# Reading a minibinder interface on a GrpB family protein

The surface this binder covers is rich in arginine. It takes in an exposed target strand, several loops, and helices that mix basic side chains with nonpolar ones. The target is a GrpB family protein from unclassified Chloroflexota, possibly a single domain of it.

Target sequence: MCSDDPALGLRRGTTVVREYDPRWADEFRHEELLLRRTLGDLASGIEHIGSTAVQGLAAKPVLDIAVALADPSTFAELRRRLEICGYDYRGDLGSEGGHVFAKGPESGRTHYLHLHEAGSDQWRSYLAFRDALRKDRVRRDAYAALKKDLARRFPSDRRSYLAAKATFIRETLALLPRPDPA

Starting minibinder, 93 residues: QDKNVLRIKFVSPDKYIVRFDGNNYILDGKTLKKYKIKKDKKGKVKLKFLKKVKLSPEMADKLYDIIDYPLEDFPFDSSLLFADEPEIIDEEQ

Folding the sequences together gives this model.
Amino acid sequence: MCSDDPALGLRRGTTVVREYDPRWADEFRHEELLLRRTLGDLASGIEHIGSTAVQGLAAKPVLDIAVALADPSTFAELRRRLEICGYDYRGDLGSEGGHVFAKGPESGRTHYLHLHEAGSDQWRSYLAFRDALRKDRVRRDAYAALKKDLARRFPSDRRSYLAAKATFIRETLALLPRPDPA
Amino acid sequence: QDKNVLRIKFVSPDKYIVRFDGNNYILDGKTLKKYKIKKDKKGKVKLKFLKKVKLSPEMADKLYDIIDYPLEDFPFDSSLLFADEPEIIDEEQ
Repeated sequence: MCSDDPALGLRRGTTVVREYDPRWADEFRHEELLLRRTLGDLASGIEHIGSTAVQGLAAKPVLDIAVALADPSTFAELRRRLEICGYDYRGDLGSEGGHVFAKGPESGRTHYLHLHEAGSDQWRSYLAFRDALRKDRVRRDAYAALKKDLARRFPSDRRSYLAAKATFIRETLALLPRPDPA
Repeated sequence: QDKNVLRIKFVSPDKYIVRFDGNNYILDGKTLKKYKIKKDKKGKVKLKFLKKVKLSPEMADKLYDIIDYPLEDFPFDSSLLFADEPEIIDEEQ
């Protein structure tokens, strides 16, 4: 039984990267069902994002979920419902990071949820980056190799690590067809 | 009401404007500096340095989930991290 370990769980403040685990997709489907039942029409979209959403991509064993808030005035009600689902509100990261919620104990975070207004630029960027890596195995493997190389070269230099990853993400998005201007 | 909500704007890699409990800070790597908000005649927001401070336990707890983890897996365009940032009036010697 090679699957005795839990599929998800990352001790907060640690950097553990695991080979792709197909149970990550199953875990998202379970969480998506729970979120749809709990949030109802308050959420206009629920998406699996980040590295765990890309088949074959090594990732931290923590799901990233993006949720689109249909009406900003309902935030307080949506937050209350997420708290019933075991999510704890961590902060407001504005248009770039949205509202961030965490699920699971400090010793084993299992989910991060990123709440954005429907149709935001960052919502589209999450999906575009995920979809680009899903469609392009060479690009996906390059991202995995980059992350491993950065962790080796910059184990104590968080600024250089984040900057290089941001550059890769920007370059990947720049390869996509641009939407027509309004 | 929402004084206990941590609010963050990205300035550059590993540098953030942080608002918490009615106070304004810049977090630059591990260095936290407290600032005062100022507005000019046109309503432009500026930040004036007050002093270097230590993270409170409550602020540190929230920051670990936000800065150390989600940013590493976010597909951010780094140019977006610099848009519409308030001007910093750095009085540090």

All structures and binding effects described here are predicted by computation, and none has been measured in a laboratory.

At the start, the binder's first strand hydrogen-bonds to the backbone of target Asp92. Its first helix faces target Arg12, Arg90 and Arg109, while acidic residues elsewhere meet target Arg158 and Arg159. Each candidate makes two swaps in the incumbent, the best design so far, and is compared with it.

## 1. I67L and L80Y

Binder Ile67, in the first helix, hydrogen-bonds through its backbone to target Arg158, while loop residue Leu80 only grazes target Glu96. Predicted binding is essentially unchanged, and the starting design stays.

Leu67 keeps the bond, which needs no particular side-chain atom. Tyr80 now rests against target Glu96, but binder Asp14 loses its backbone bond to target Arg159, possibly cancelling any gain.

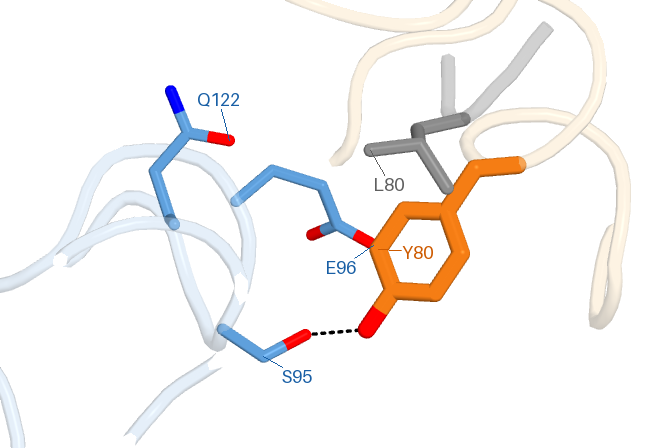
L80Y near target Ser95, Glu96 and Gln122, with the old side chain gray, the new one orange and target residues blue. In every panel, a dashed line is a polar contact in that particular model; the description keeps to bonds found in a majority of the models.

## 2. D14N and F74P

Both positions lie in binder loops. Asp14 forms a salt bridge with target Arg158 and a backbone bond to Arg159; Phe74 packs against target His114 and Tyr126. The candidate is predicted to bind far more weakly.

Asn14 holds no stable contact, and Pro74 touches target Ile169 instead. The salt bridge from binder Asp28 to target Arg159 also disappears. Losing either the charge or the aromatic ring could be responsible.

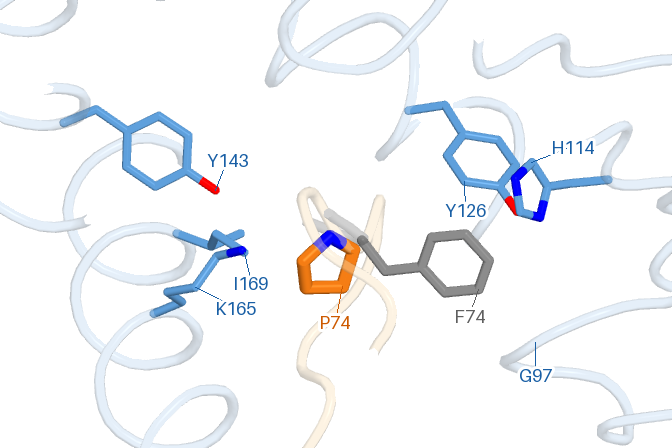
F74P among target Gly97, His114, Tyr126, Tyr143, Lys165 and Ile169.

## 3. F76V and D77N

In the binder's long loop, Phe76 lies against target Glu96, Gly97 and Gln122, and Asp77 brushes target Arg170. The candidate performs about as well as the incumbent in silico, and neither swap is kept.

Val76 just reaches target Arg170, and Asn77 has no lasting partner. The phenyl ring's contacts therefore seem dispensable.

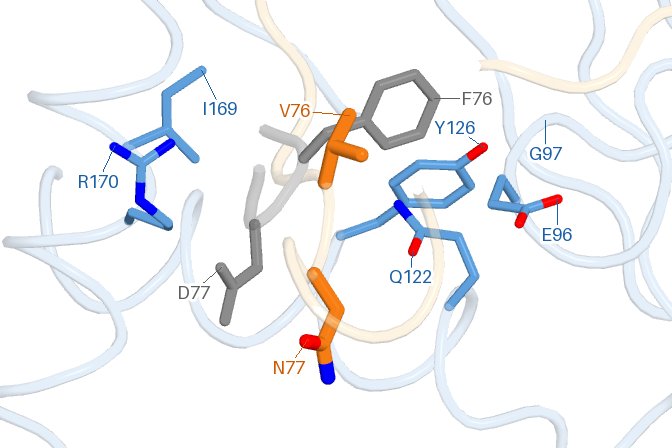
F76V and D77N with target Glu96, Gly97, Gln122, Tyr126, Ile169 and Arg170.

## 4. Y64E and L71E

Binder Tyr64, in the first helix, packs against target Arg12, and loop residue Leu71 lightly touches target Arg158 and Leu162. The pair is predicted to strengthen binding, so both swaps enter the incumbent.

Glu64 still contacts target Arg12 and adds a hydrogen bond to the backbone of Gly13, although it sits near the like charge of target Glu106. Glu71 skims target Ser51, Asp64 and Lys165. Extra negative charge plausibly suits this basic surface, but neither swap can be credited alone.

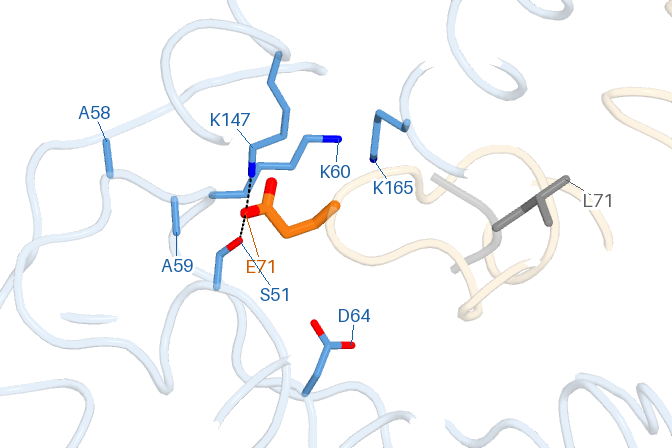
L71E, with the old binder overlaid on the new pose, near target Ser51, Lys60, Asp64, Lys147 and Lys165.

## 5. L6V and F76W

Binder Leu6, just before the first strand, pairs its backbone with target Asp92. In the new incumbent, Phe76 only brushes target Arg170. This candidate underperforms in silico and is dropped.

Val6 preserves the backbone bond, and Trp76 reaches target Leu93. New salt bridges even join binder Asp2 to target Arg79 and binder Asp77 to target Arg170, while binder Tyr69 leaves target Val62. These contacts do not readily explain the decline.

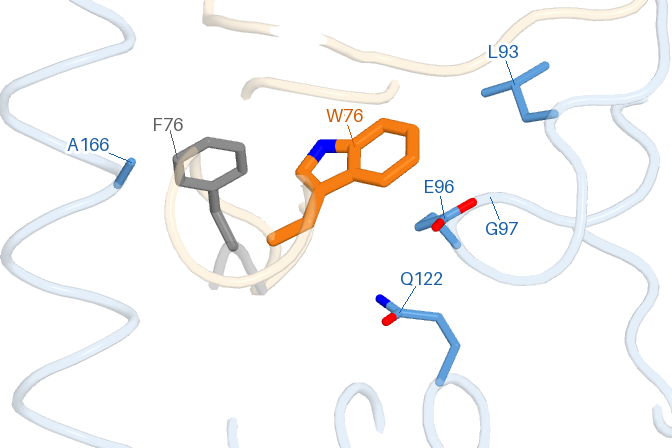
F76W beside target Leu93, Glu96, Gly97, Gln122 and Ala166.

## 6. L6H and D68V

Binder Leu6 supplies that backbone bond to target Asp92, and Asp68, just after the first helix, now makes only glancing contact with target Arg158. Predicted binding is much weaker.

No reliable pose emerges, so new contacts cannot be read. Valine removes a charge near an arginine, and histidine may disturb the approach to the strand; either could matter.

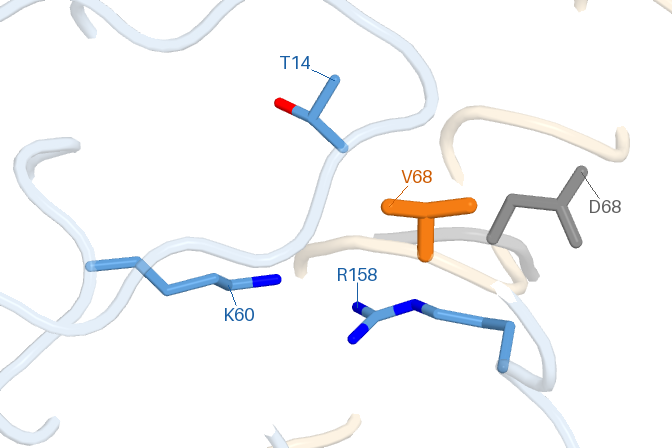
D68V near target Thr14, Lys60 and Arg158.

## 7. D61P and E72A

Binder Asp61, in the first helix, holds target Arg12 and Arg90 through salt bridges and backbone hydrogen bonds. Loop residue Glu72 grazes target Tyr143 and Lys147. These swaps are predicted to diminish binding sharply.

Pro61 hardly reaches either arginine, Ala72 stays peripheral, and binder Glu64 loses its bond to target Gly13. Proline removes a carboxylate and can distort a helix, making it the likelier cause, though it is not isolated.

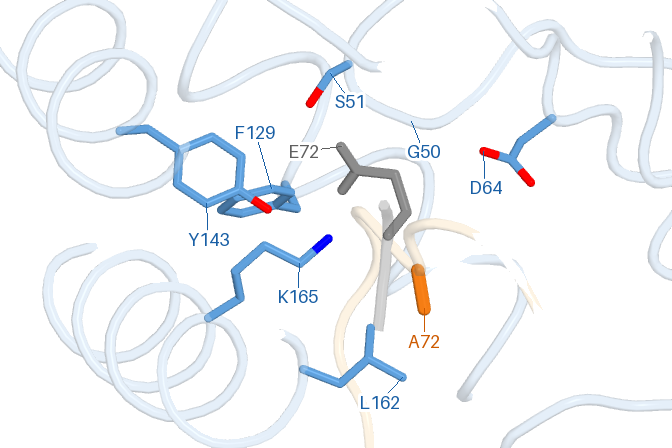
E72A with target Ser51, Asp64, Phe129, Tyr143, Leu162 and Lys165.

## 8. I8T and I67Q

Binder Ile8, in the first strand, pairs with the backbone of target Asp92, and Ile67 bonds through its backbone to target Arg158. The candidate underperforms badly in silico.

Its placement is too uncertain to assign contacts. Both swaps make a nonpolar side chain polar, which may upset the packing that positions those backbones. Leucine's earlier tolerance at 67 fits that reading.

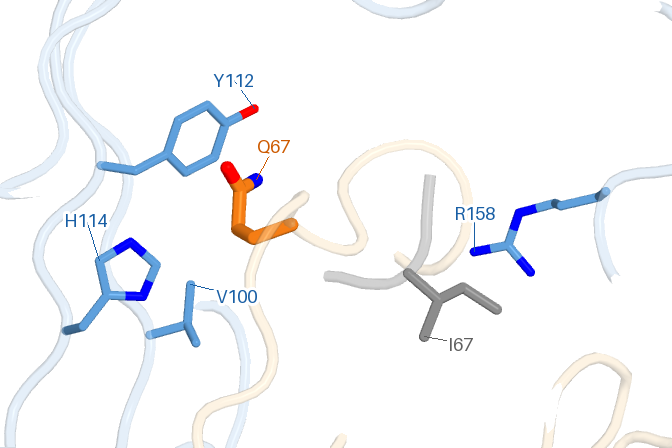
I67Q, overlaid on the earlier design's pose, near target Val100, Tyr112, His114 and Arg158.

## 9. I8W and P75S

The swaps replace binder Ile8, the backbone partner of target Asp92, and loop residue Pro75, which lies against target Ser125, Ile169 and Leu173. The pair is predicted to weaken binding greatly.

The complex has no dependable arrangement. Tryptophan may crowd the strand, while serine gives up proline's rigidity and nonpolar surface.

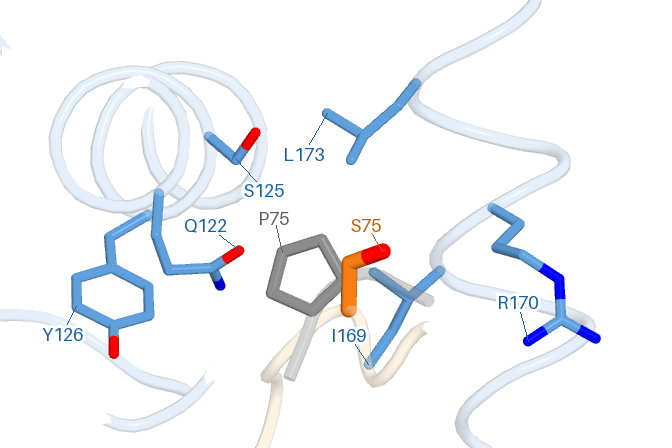
P75S among target Gln122, Ser125, Tyr126, Ile169, Arg170 and Leu173.

## 10. P13G and E64D

Binder Pro13, in a loop, packs against target Ala163 and makes a backbone bond to Arg159. Binder Glu64 touches target Arg12 and bonds to Gly13. Binding is predicted to be far weaker than the incumbent's.

No trustworthy pose is found. Glycine may loosen the loop, and aspartate, though equally charged, may be too short to reach the target backbone.

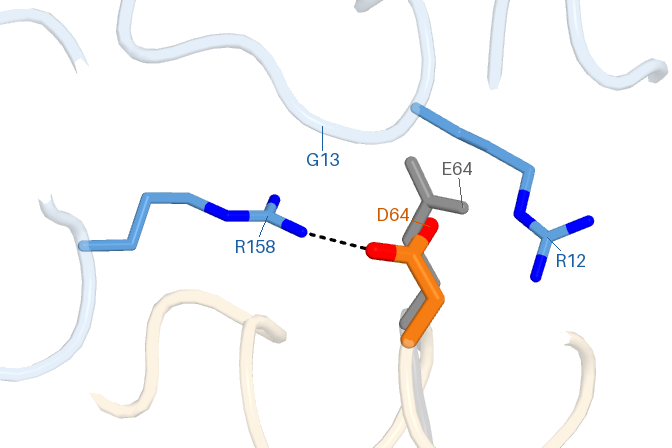
E64D beside target Arg12, Gly13 and Arg158.

## 11. V5W and E71N

Binder Val5, near the N-terminus, rests on target Tyr89, and Glu71 skims target Ser51, Asp64 and Lys165. In silico, the candidate underperforms by a wide margin.

Trp5 contacts both Phe75 and Tyr89 of the target, while Asn71 grazes target Leu162 and Lys165. The added packing gives no hint of the result; awkward bulk or the lost charge might contribute.

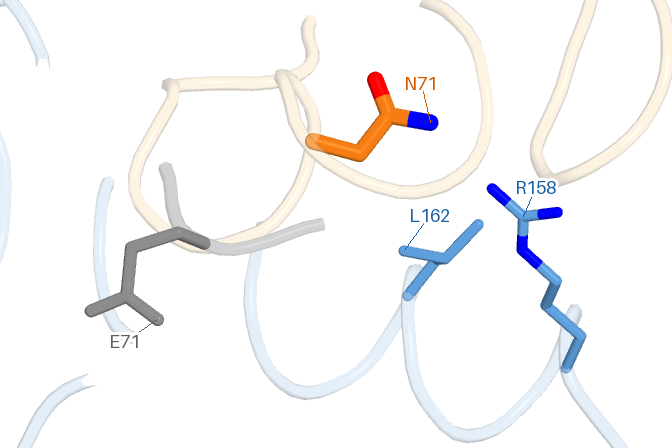
E71N, with the old binder overlaid on the new pose, near target Arg158 and Leu162.

## 12. P13M and D65K

Binder Pro13 meets target Arg159 and Ala163. Binder Asp65, in the first helix, forms salt bridges with target Arg12, Arg90 and Arg109 and hydrogen-bonds to Tyr112. The swaps are predicted to diminish binding severely.

The binder cannot be placed with confidence. Lysine would put a positive charge inside an arginine cluster, a likely source of repulsion, although losing proline may also hurt.

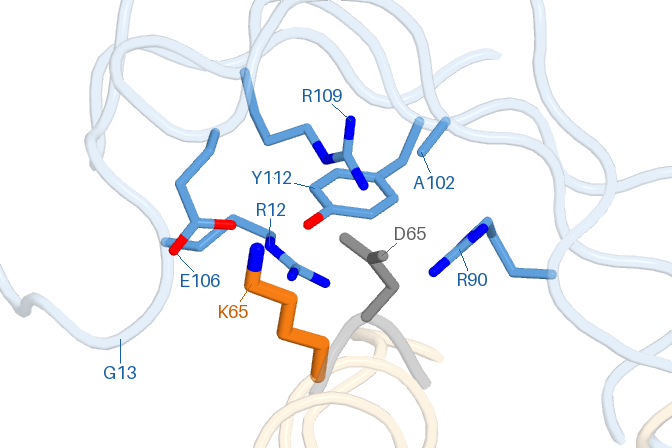
D65K, overlaid on the earlier design's pose, among target Arg12, Arg90, Glu106, Arg109 and Tyr112.

## 13. V5G and F74L

Binder Val5 packs against target Tyr89, and binder Phe74 against target Tyr126. The resulting design is predicted to bind much more weakly.

Gly5 has no consistent contact, whereas Leu74 still reaches target Tyr126. Given the tryptophan candidate, position 5 may prefer a modest side chain. Leucine, like proline before it, may also be a poor substitute for the ring at 74.

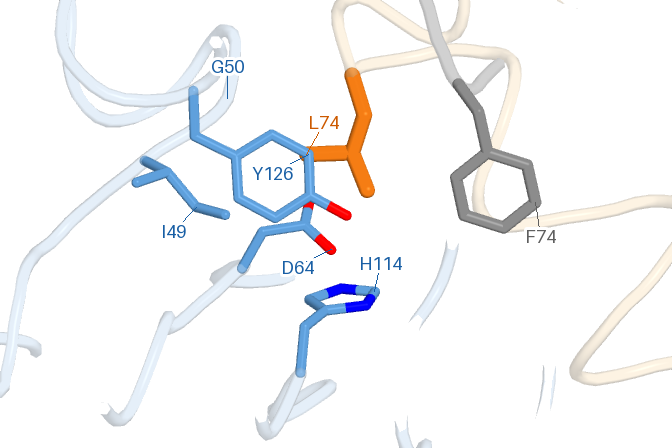
F74L, with the old binder overlaid on the new pose, near target Ile49, Gly50, Asp64, His114 and Tyr126.

## 14. P13V and D14W

Binder Pro13 and Asp14 both make backbone bonds to target Arg159; the proline also touches target Ala163, and the aspartate pairs with target Arg158. Predicted binding is weaker, and the incumbent stands.

Val13 only brushes target Leu162 and Ala163. Trp14 lies against target Arg159, but the salt bridge and backbone bonds are gone. Packing probably compensates poorly for those polar links.

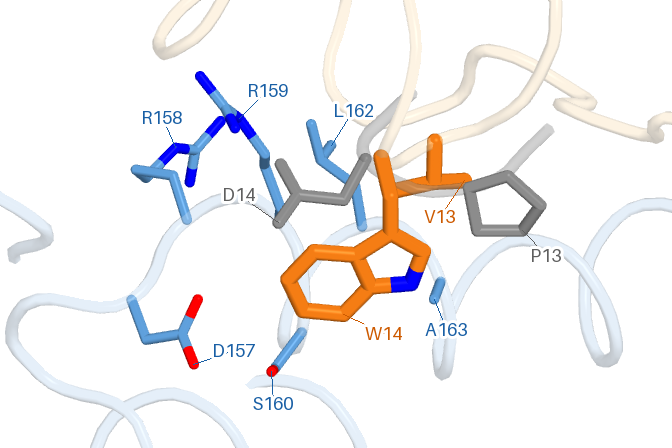
P13V and D14W with target Asp157, Arg158, Arg159, Ser160, Leu162 and Ala163.

## 15. F10I and K62Y

Binder Phe10, in the first strand, packs against target Leu93, while helix residue Lys62 sits near the like charge of target Arg90. Predicted binding holds level, so the swaps are not adopted.

Ile10 loses steady contact, Tyr62 packs against target Arg90, and binder Glu64 gains a salt bridge to target Arg12. Relief of repulsion may offset the lost packing.

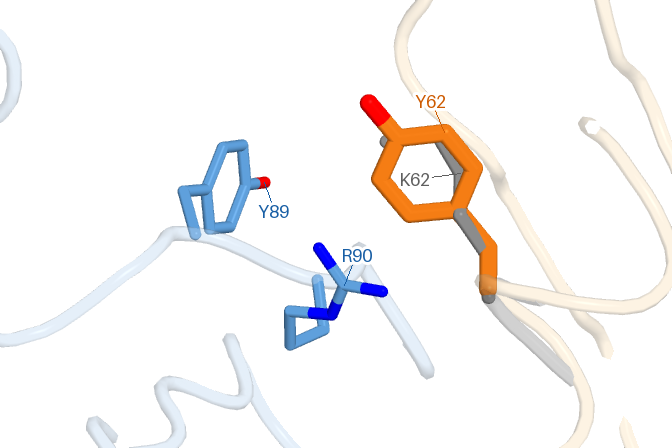
K62Y beside target Tyr89 and Arg90.

## 16. I8A and F76Y

Binder Ile8 bonds through its backbone to target Asp92, and binder Phe76 grazes target Arg170. This candidate outperforms the incumbent in silico and replaces it, carrying both swaps.

Ala8 keeps the backbone bond, while Tyr76 has no persistent target contact. Nearby packing shifts: binder Phe10 gains target Glu96, binder Tyr16 gains target Leu93, and binder Ile66 trades target Leu93 for Gly91. A small nonpolar residue at 8 may let these neighbors settle in a way threonine and tryptophan would not, but Tyr76 could contribute too.

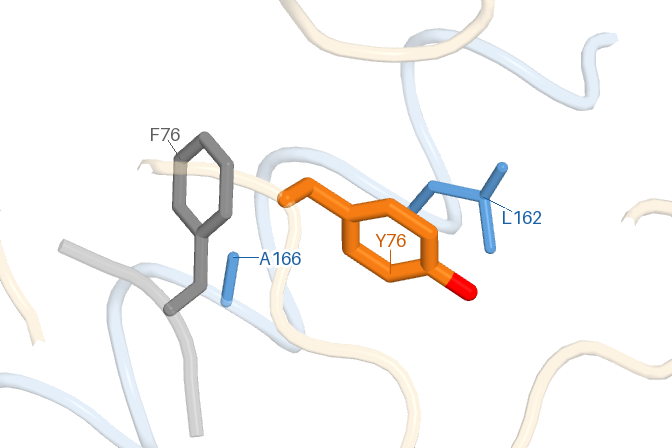
F76Y, with the old binder overlaid on the new pose, near target Leu162 and Ala166.

## What this target wants from a binder

The overall best is candidate 16, carrying I8A, Y64E, L71E and F76Y. It is predicted to bind more tightly than the starting design, and its interface is modelled with confidence.

Final sequence: QDKNVLRAKFVSPDKYIVRFDGNNYILDGKTLKKYKIKKDKKGKVKLKFLKKVKLSPEMADKLEDIIDYPEEDFPYDSSLLFADEPEIIDEEQ

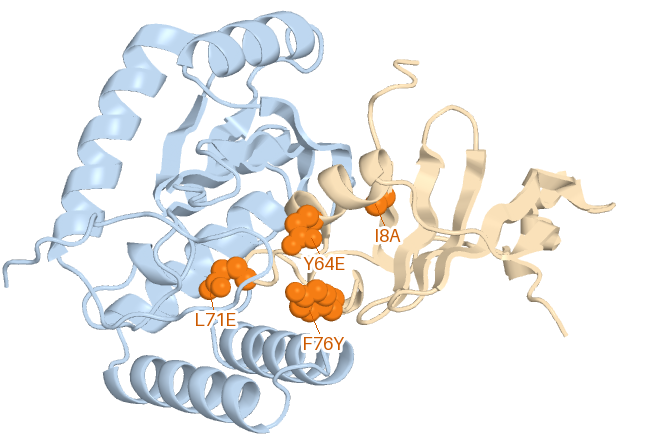
The final complex, with the target pale blue, the binder pale orange and side chains that differ from the start as orange spheres.

The predictions favor acidic side chains facing the target's arginines. Binder Asp61 and Asp65 engage the cluster of target Arg12, Arg90 and Arg109, with Glu64 reaching the backbone of target Gly13. Binder Asp14, Asp28 and Asp68 serve target Arg158 and Arg159.

They also favor intact backbone pairing between binder positions 6 and 8 and target Asp92, with leucine at 6 and alanine at 8. Around these anchors, the preferred binder residues are valine at 5, proline at 13 and 75, an aliphatic side chain at 67 and phenylalanine at 74. Because every swap comes with a partner, these individual preferences remain inferences.

The computed results argue against removing or reversing the anchoring charges, putting proline at 61, or adding bulk at 5 or 8. An extra contact alone is a poor guide, since several candidates gain one with no predicted benefit.